Client: The target is a cysteine dioxygenase family protein from Actinomycetota.

Target sequence: MSLTTAELERFVASLAAAPELWHDHVRHQNDARVYEQIWDGDDVNAWVICWSEDQDTGFHDHDQSAAAIAVISGSVREDRLRLDGEPRSQWFGPGATLTVAPVAIHRVLHAGAGPAVTIHAYSPPLTRTGAYRLGPDGELERESLPFEEELRIEPARA

Starting minibinder sequence: DKENDRQKAKMMKEIRKVEKENGIDPKKVKIKLKFFKNKETGEVLVLVKLVSKTGTVLVTILLHFQLKQ

Structure prediction before any mutation:
């Protein structure tokens, strides 16, 4: 089963308000994002993600799942790919939530000064993402990946 | 941005329909998208190719969208 978008947004906010579920997982490193699964339910799963400078997810979609994201601390930027090809950017600070339709193509990046922490919830539970890259002729290519591979990918570069 | 998401949803719904009609496993194909935009009308054409793991084009789809400025 799956949660509605409104239910998912309320759920991620409730996780943000329950630091006992995530606070022991908060740590940062320069080489890669730190992440930990904090919920594994039949209708929803969720992760806490910790961002340092220059860390991002790359452009992706969430396959058949909607997403909701809560910003715990620091700031992140979300870029959304539009059909005309030019991304649109929004910044989110502590206390903010956002929702993401399954088809939306976006990336999330560290922003601002200092480390950031976010919680990401997905419904139905996320198992695969679509990873996007720009091909040699300006084509946008999408490849289906297991979500565990997406979490392990070094986001931007070094 | 809700309208952009709606148009993307229409695009993906059509792609999934074509995958189902042709017995194509979405986990085993790449989707290649080429966008052609008419800046005067806001019309966007999307050439979609479903490509196997070995590089074979299995299906080609042409989709039309109308986007506001």
């Amino acid at each position: 089963m799956s949660l509605t978008t409104a239910e998912l947004e309320r759920f991620v906010a409730s996780l943000a308000a329950a630091p006992e579920l995530w606070h022991d997982h908060v740590r940062h490193q320069n080489d890669a994002r730190v992440y930990e699964q904090i919920w594994d339910g039949d209708d929803v799963n969720a992760w806490v993600i910790c961002w340092s400078e220059d860390q991002d997810t790359g452009f992706h979609d969430h396959d058949q799942s909607a997403a909701a994201i809560a910003v715990i601390s620091g700031s992140v930027r979300e870029d959304r790919l539009r059909l005309d090809g030019e991304p649109r950017s929004q910044w989110f600070g502590p206390g903010a939530t956002l929702t993401v339709a399954p088809v939306a193509i976006h990336r999330v990046l560290h922003a601002g000064a200092g480390p950031a922490v976010t919680i990401h919830a997905y419904s139905p539970p996320l198992t695969r993402t679509g990873a996007y890259r720009l091909g040699p002729d300006g084509e946008l290519e999408r490849e289906s990946l297991p979500f565990e591979e997406e979490l392990r990918i070094e986001p931007a570069r070094a | 941005d809700k309208e952009n998401d709606r148009q993307k949803a229409k695009m993906m719904k059509e792609i999934r329909k074509v995958e189902k009609e042709n017995g194509i496993d979405p986990k085993k194909v790449k989707i290649k998208l080429k966008f052609f935009k008419n800046k005067e009308t806001g019309e966007v054409l999307v050439l979609v190719k479903l490509v196997s793991k070995t590089g074979t084009v299995l299906v080609t789809i042409l989709l039309h969208f109308q986007l506001k400025q």

Consultant: Every structure and outcome here comes from a computed prediction rather than a laboratory measurement.

Client: How does the first variant fare, with A9I in the binder's first helix?

Consultant: It comes out behind the starting design in the prediction, so the start remains our reference, the best design so far. Alanine and isoleucine both rest against target V103, and binder K37 gains a hydrogen bond to the backbone of target L83. Those contacts don't explain the setback, though a side chain that branches so near the backbone may suit this helical position poorly.

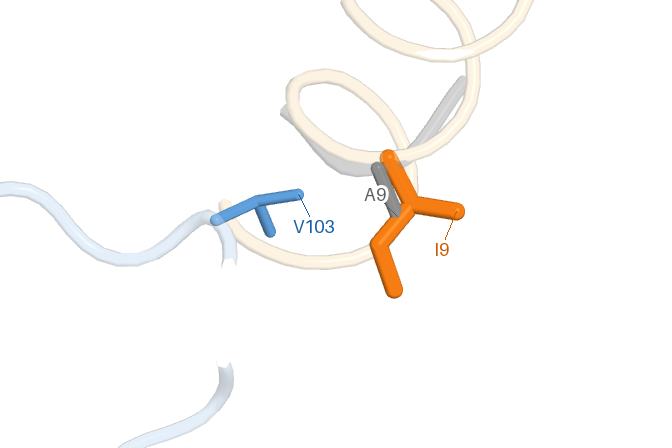
Binder replacement A9I beside target V103, with the old side chain gray, the new one orange and target residues blue. Only one of the repeated predictions is pictured each time, with dashes for its possible hydrogen bonds; the text follows the consensus of the predictions, so the two can differ.

Client: What about L67R, in the loop near the binder's end?

Consultant: The prediction puts it level with the reference, and it is not kept. Leucine only grazes target L83 and D84, whereas arginine settles against the acidic D84. Binder K32 also gains a salt bridge to target E141, but these additions bring no net benefit.

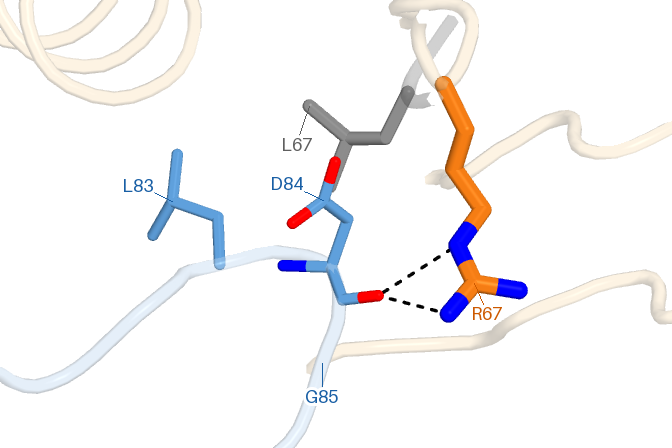
L67R with target L83, D84 and G85.

Client: And K32L, in the binder's first strand?

Consultant: This is a tie, so lysine stays. Leucine lies against target E141 as lysine does, and binder K53 picks up a salt bridge to target E143. A positive charge at binder position 32 appears dispensable.

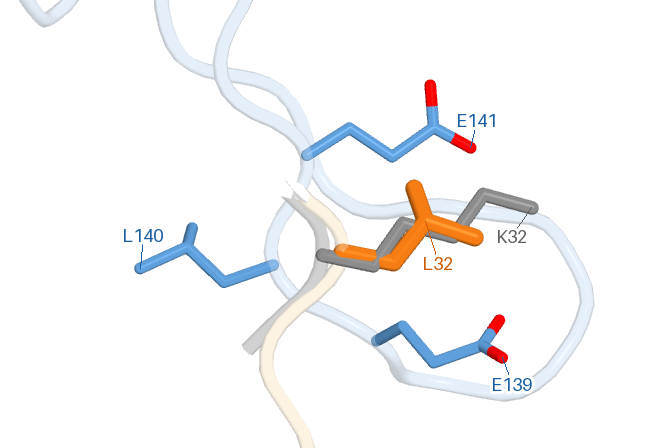
K32L with target E139, L140 and E141.

Client: What happens next door with I31Y?

Consultant: It makes no real difference in the prediction, and isoleucine is retained. Both residues lean on target R142 and form a backbone-to-backbone hydrogen bond with it. That bond needs no particular side chain, and there seems to be room for an aromatic ring.

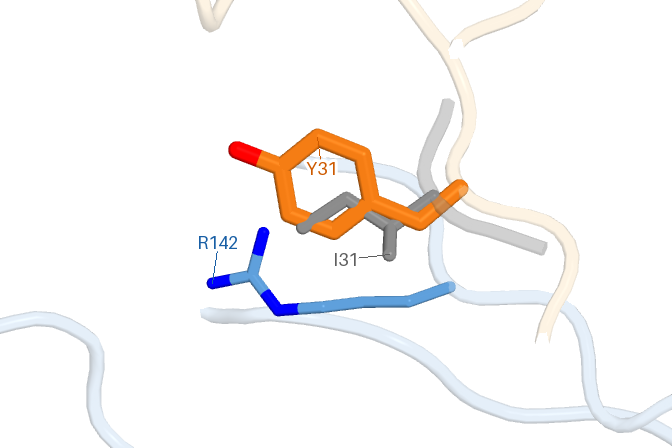
I31Y with target R142.

Client: How does K37P do, at the far end of that strand?

Consultant: It comes out ahead in the prediction and becomes the reference. Lysine hardly reaches target D84, while proline packs against it, and binder K32 gains a salt bridge to target E141. Proline's compact ring restricts the backbone, so it may offer D84 a steadier surface than a long, mobile lysine does.

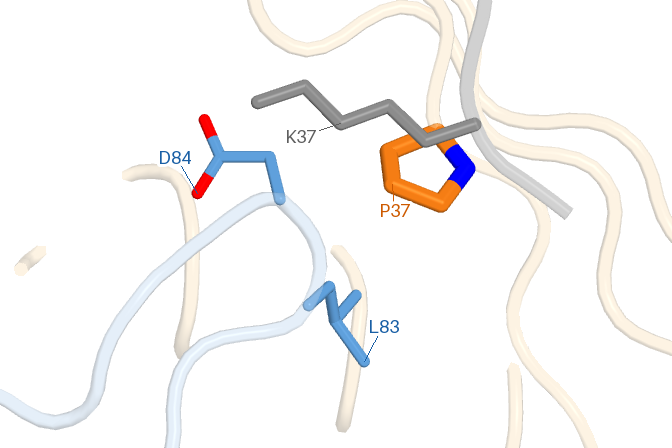
K37P with target L83 and D84.

Client: With that proline in place, what does I31R do?

Consultant: The variant falls behind in the prediction and is dropped. Arginine preserves isoleucine's backbone hydrogen bond and packing with target R142, but puts its own positive charge beside that arginine. Repulsion is a plausible cause, even though binder R16 no longer sits close to R142, since the bulky but neutral tyrosine is tolerated.

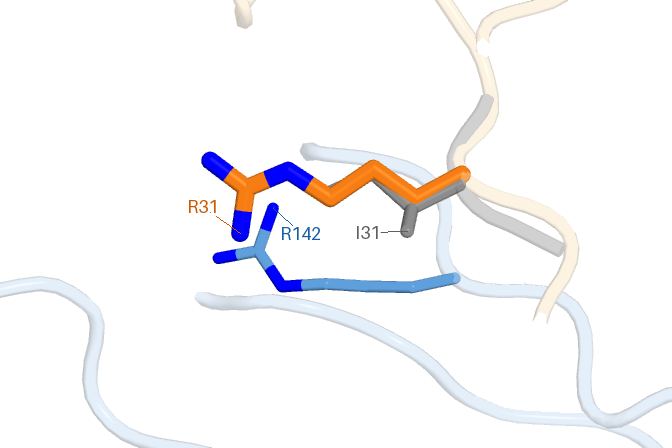
I31R with target R142.

Client: What about K32E in the same strand?

Consultant: That one comes out far behind, so the reference stands. Lysine lies against target E139 and E141 and forms a salt bridge with E141. Glutamate loses all of this and, in an altered pose, merely brushes target R142. Since neutral leucine is acceptable here, the likely trouble is a negative charge facing two target glutamates.

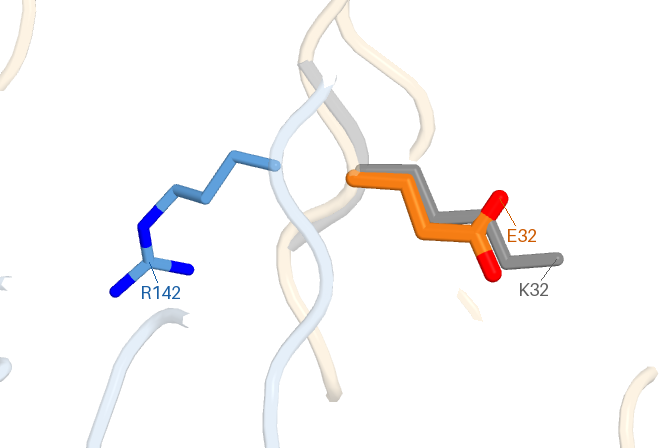
K32E with target R142, the old binder laid onto the new pose.

Client: How do M12Q in the helix and L33H in the first strand fare together?

Consultant: The pair lands behind in the prediction, and neither is carried forward. Glutamine touches target V103 as methionine does. Histidine keeps the backbone pairing with target L140, but trades leucine's packing there for another hydrogen bond to its backbone. Binder R16 also ceases to be near target R142. Polar side chains may suit these hydrophobic partners poorly, but the blame cannot be assigned to either replacement alone.

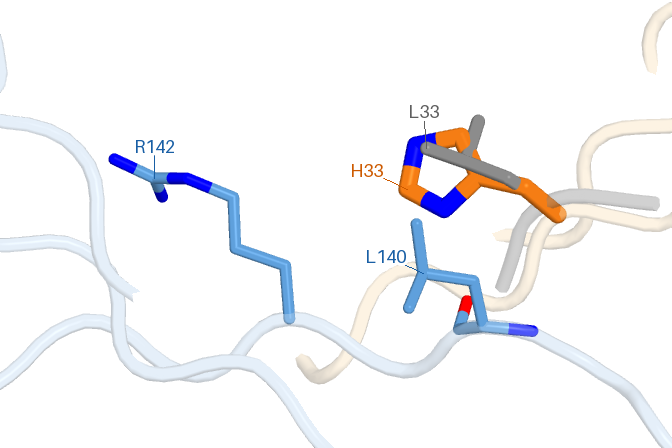
L33H with target L140 and R142.

Client: And K30I with K32S, both in the first strand?

Consultant: Together they come out ahead, giving a new reference. Binder K30 rests on target E143 with its charge close to target R133, while isoleucine lies against target E141 instead. Serine gives up K32's salt bridge and packing, and only skims target E139, L140 and E141. Elsewhere, binder K53 meets target E143 and binder K34 leaves target E139. Relief of repulsion near R133 could contribute, although this variant cannot separate the two replacements.

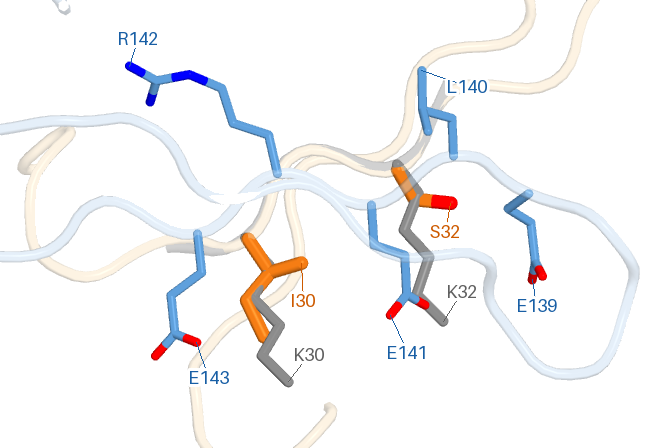
K30I and K32S with target E139, L140, E141, R142 and E143.

Client: Back in the helix, what comes of K8L?

Consultant: It moves ahead in the prediction and is carried forward. Both side chains nestle among target L83, V103 and I105. Lysine's hydrogen bond to the backbone of target L81 disappears, but binder N4 now makes one. Leucine probably suits this hydrophobic patch because it covers the surface without bringing along a charge that prefers water.

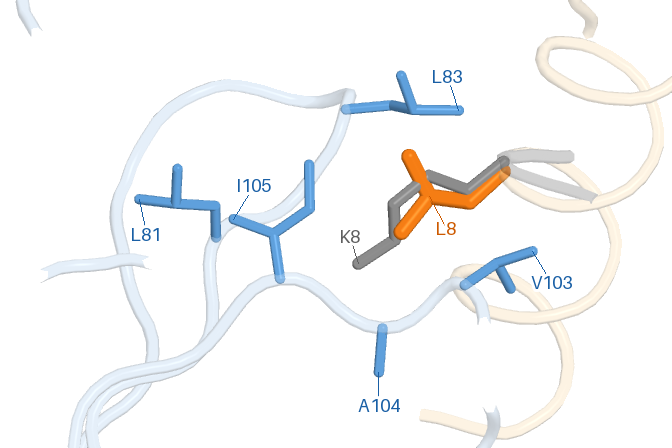
K8L with target L81, L83, V103, A104 and I105.

Client: What does K34R do in the first strand?

Consultant: It finishes even with the reference, so lysine remains. Both residues hydrogen-bond to the backbone of target D137. Arginine adds packing against D137 and a salt bridge to target E139, so here a richer set of contacts does not translate into a better design.

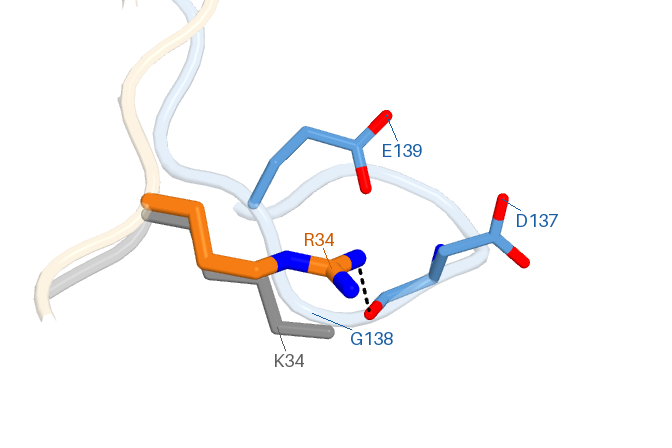
K34R with target D137, G138 and E139.

Client: And Q7K in the helix?

Consultant: The prediction is essentially unchanged, and so is the reference. Glutamine and lysine each lie against target L83. Both have a hydrocarbon stretch below a polar tip, which may be all this contact uses.

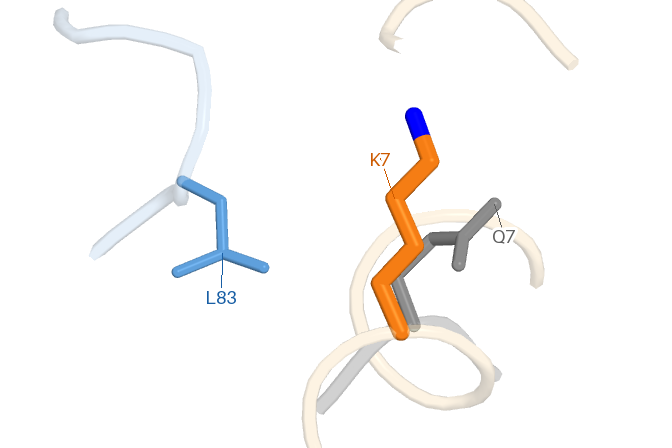
Q7K with target L83.

Client: How about K27H, in the loop before the first strand?

Consultant: It comes out neither ahead nor behind, and is set aside. Histidine packs against target R128 just as lysine does, while binder M12 gains contact with target R142. Reducing positive charge beside an arginine might be expected to help, but no benefit shows here.

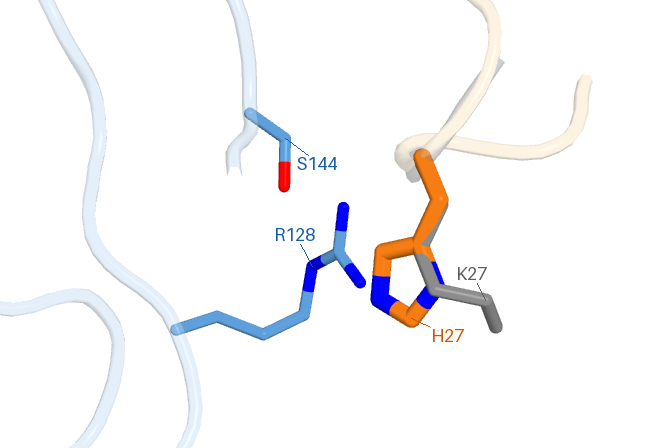
K27H with target R128 and S144.

Client: What about K53P, in another binder loop?

Consultant: This variant draws level with the reference and is not adopted. Lysine's packing and salt bridge with target E143 vanish, and proline finds no lasting partner on the target. Binder F35 also loses touch with target L140. These contacts appear to be expendable in this design.

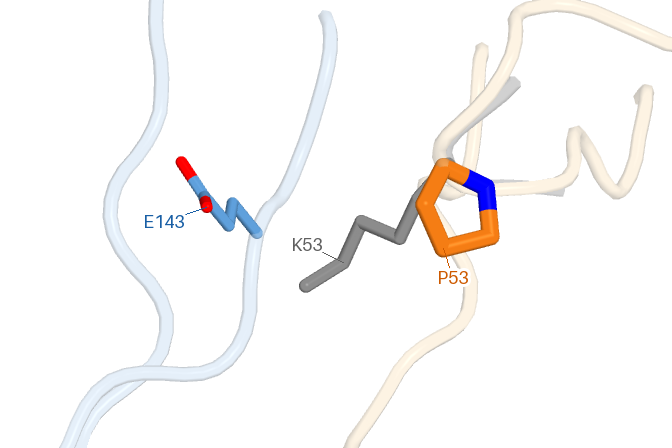
K53P with target E143.

Client: How does L67V compare, near the binder's end?

Consultant: It comes out about even, so leucine stays. In the current reference, leucine rests on both target L83 and D84, while the shorter valine reaches only L83. Taken with the arginine variant, this suggests a tolerant position.

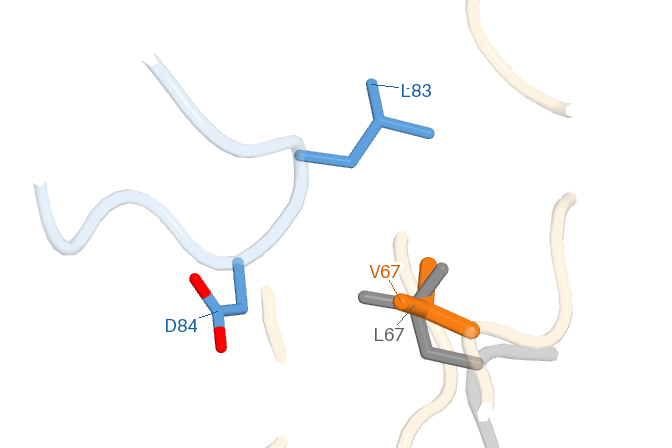
L67V with target L83 and D84.

Client: Returning to the loop before the first strand, what does K27D do?

Consultant: The prediction shows a tie, leaving the reference as it is. Aspartate keeps lysine's contact with target R128, adds a salt bridge to it and hydrogen-bonds to target S144. The chemistry looks complementary, yet lysine, histidine and aspartate all fare alike, and the contacts don't say why.

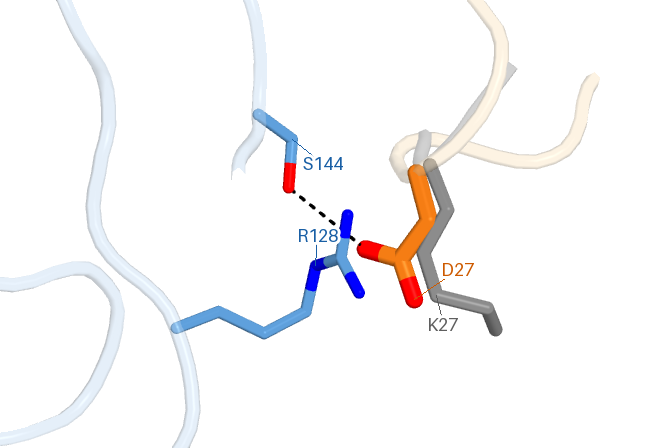
K27D with target R128 and S144.

Client: And F65L, in the binder's third strand?

Consultant: It comes out ahead in the prediction and takes over as the reference. Phenylalanine touches target L83 in the starting design but has no stable target contact by this stage, and leucine restores that packing. Binder N4 shifts its packing from target R82 to L83, binder D1 settles against target R88, and binder M12 meets target R142. The smaller side chain may let the binder fit more closely around L83.

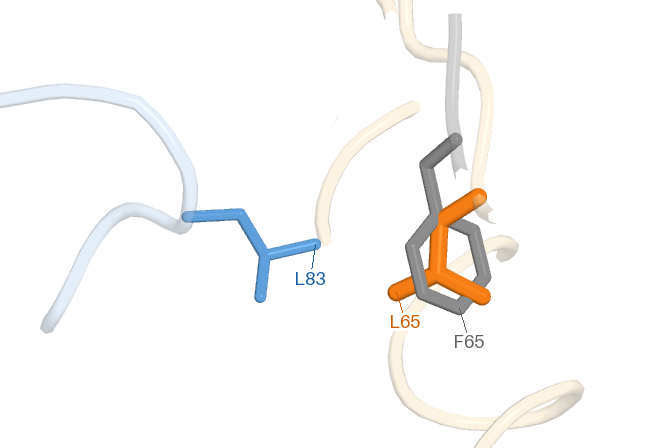
F65L with target L83.

Client: What happens with S32K, which puts the original lysine back?

Consultant: It runs level with the reference, so serine is kept. Serine scarcely touches target E139, L140 and E141, whereas lysine packs against both glutamates and recovers the salt bridge to E141. Since that makes no difference, K30I is the likelier source of the earlier pair's gain, although the binder has changed elsewhere since then.

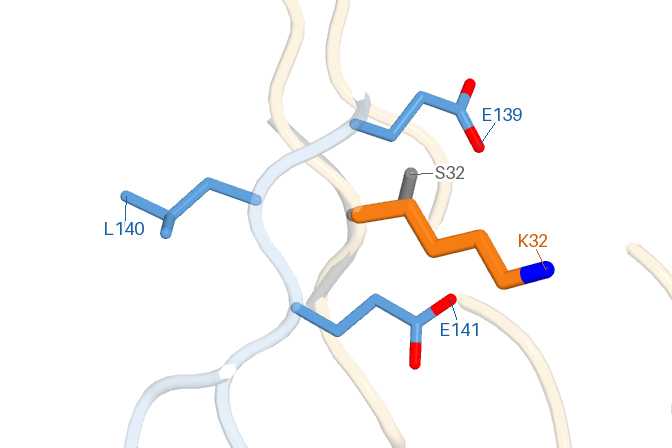
S32K with target E139, L140 and E141.

Client: How does A9K fare in the helix?

Consultant: The prediction has it even, and alanine stays. Lysine contacts target V103 as alanine does. Because a long side chain is tolerated, isoleucine's setback here more probably reflects its branched shape than its size.

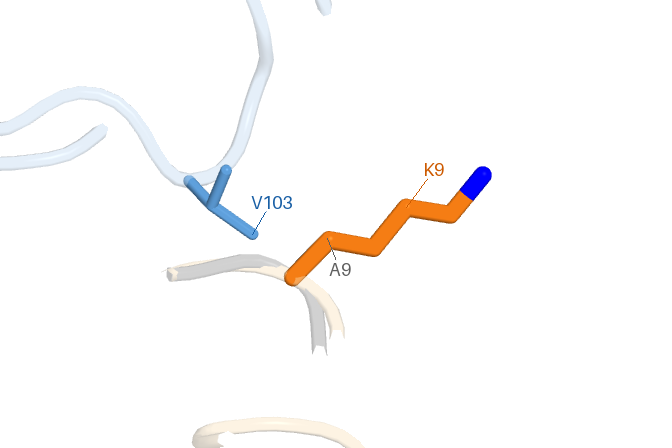
A9K with target V103.

Client: Which design is best overall?

Consultant: The one carrying K8L, K30I, K32S, K37P and F65L. It comes out far ahead of the start, and its interface is predicted with confidence.

Final sequence: DKENDRQLAKMMKEIRKVEKENGIDPKKVIISLKFFPNKETGEVLVLVKLVSKTGTVLVTILLHLQLKQ

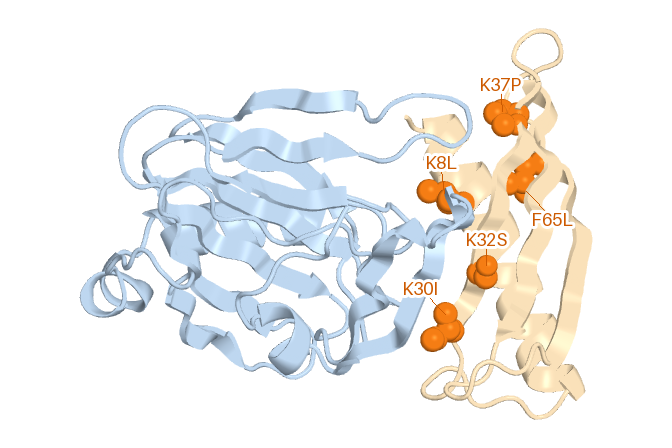
The whole final complex, with the target pale blue, the binder pale orange and side chains that differ from the start as orange spheres.

Client: So what does this target want from a binder?

Consultant: The predictions favor nonpolar cover for target L83, V103 and I105. Binder L8 touches all three, F35 and L65 gather around L83, and A9 and M12 meet V103. Leucine is preferred over lysine at binder position 8 and over phenylalanine at 65, and proline over lysine at 37, beside target D84. Around this patch, binder N4 hydrogen-bonds to the target backbone, and binder D1, D5 and R16 form salt bridges with target R88, R80 and D63 respectively, though no variant tests those four.

The other modelled anchor is strand pairing, from the backbones of binder I31 and L33 to target R142 and L140. Uncharged side chains look suitable here: isoleucine at binder position 30, isoleucine or tyrosine at 31, and leucine at 33. Position 32 accepts serine, leucine or lysine.

Above all, the predictions argue against glutamate at binder position 32, facing target E139 and E141. They also disfavor arginine at 31, isoleucine at 9, and the polar pair M12Q and L33H. Extra salt bridges from binder positions 27, 32 and 34 bring no predicted gain. What they favor is well-fitted hydrophobic packing and a paired strand whose side chains avoid like charges on the target.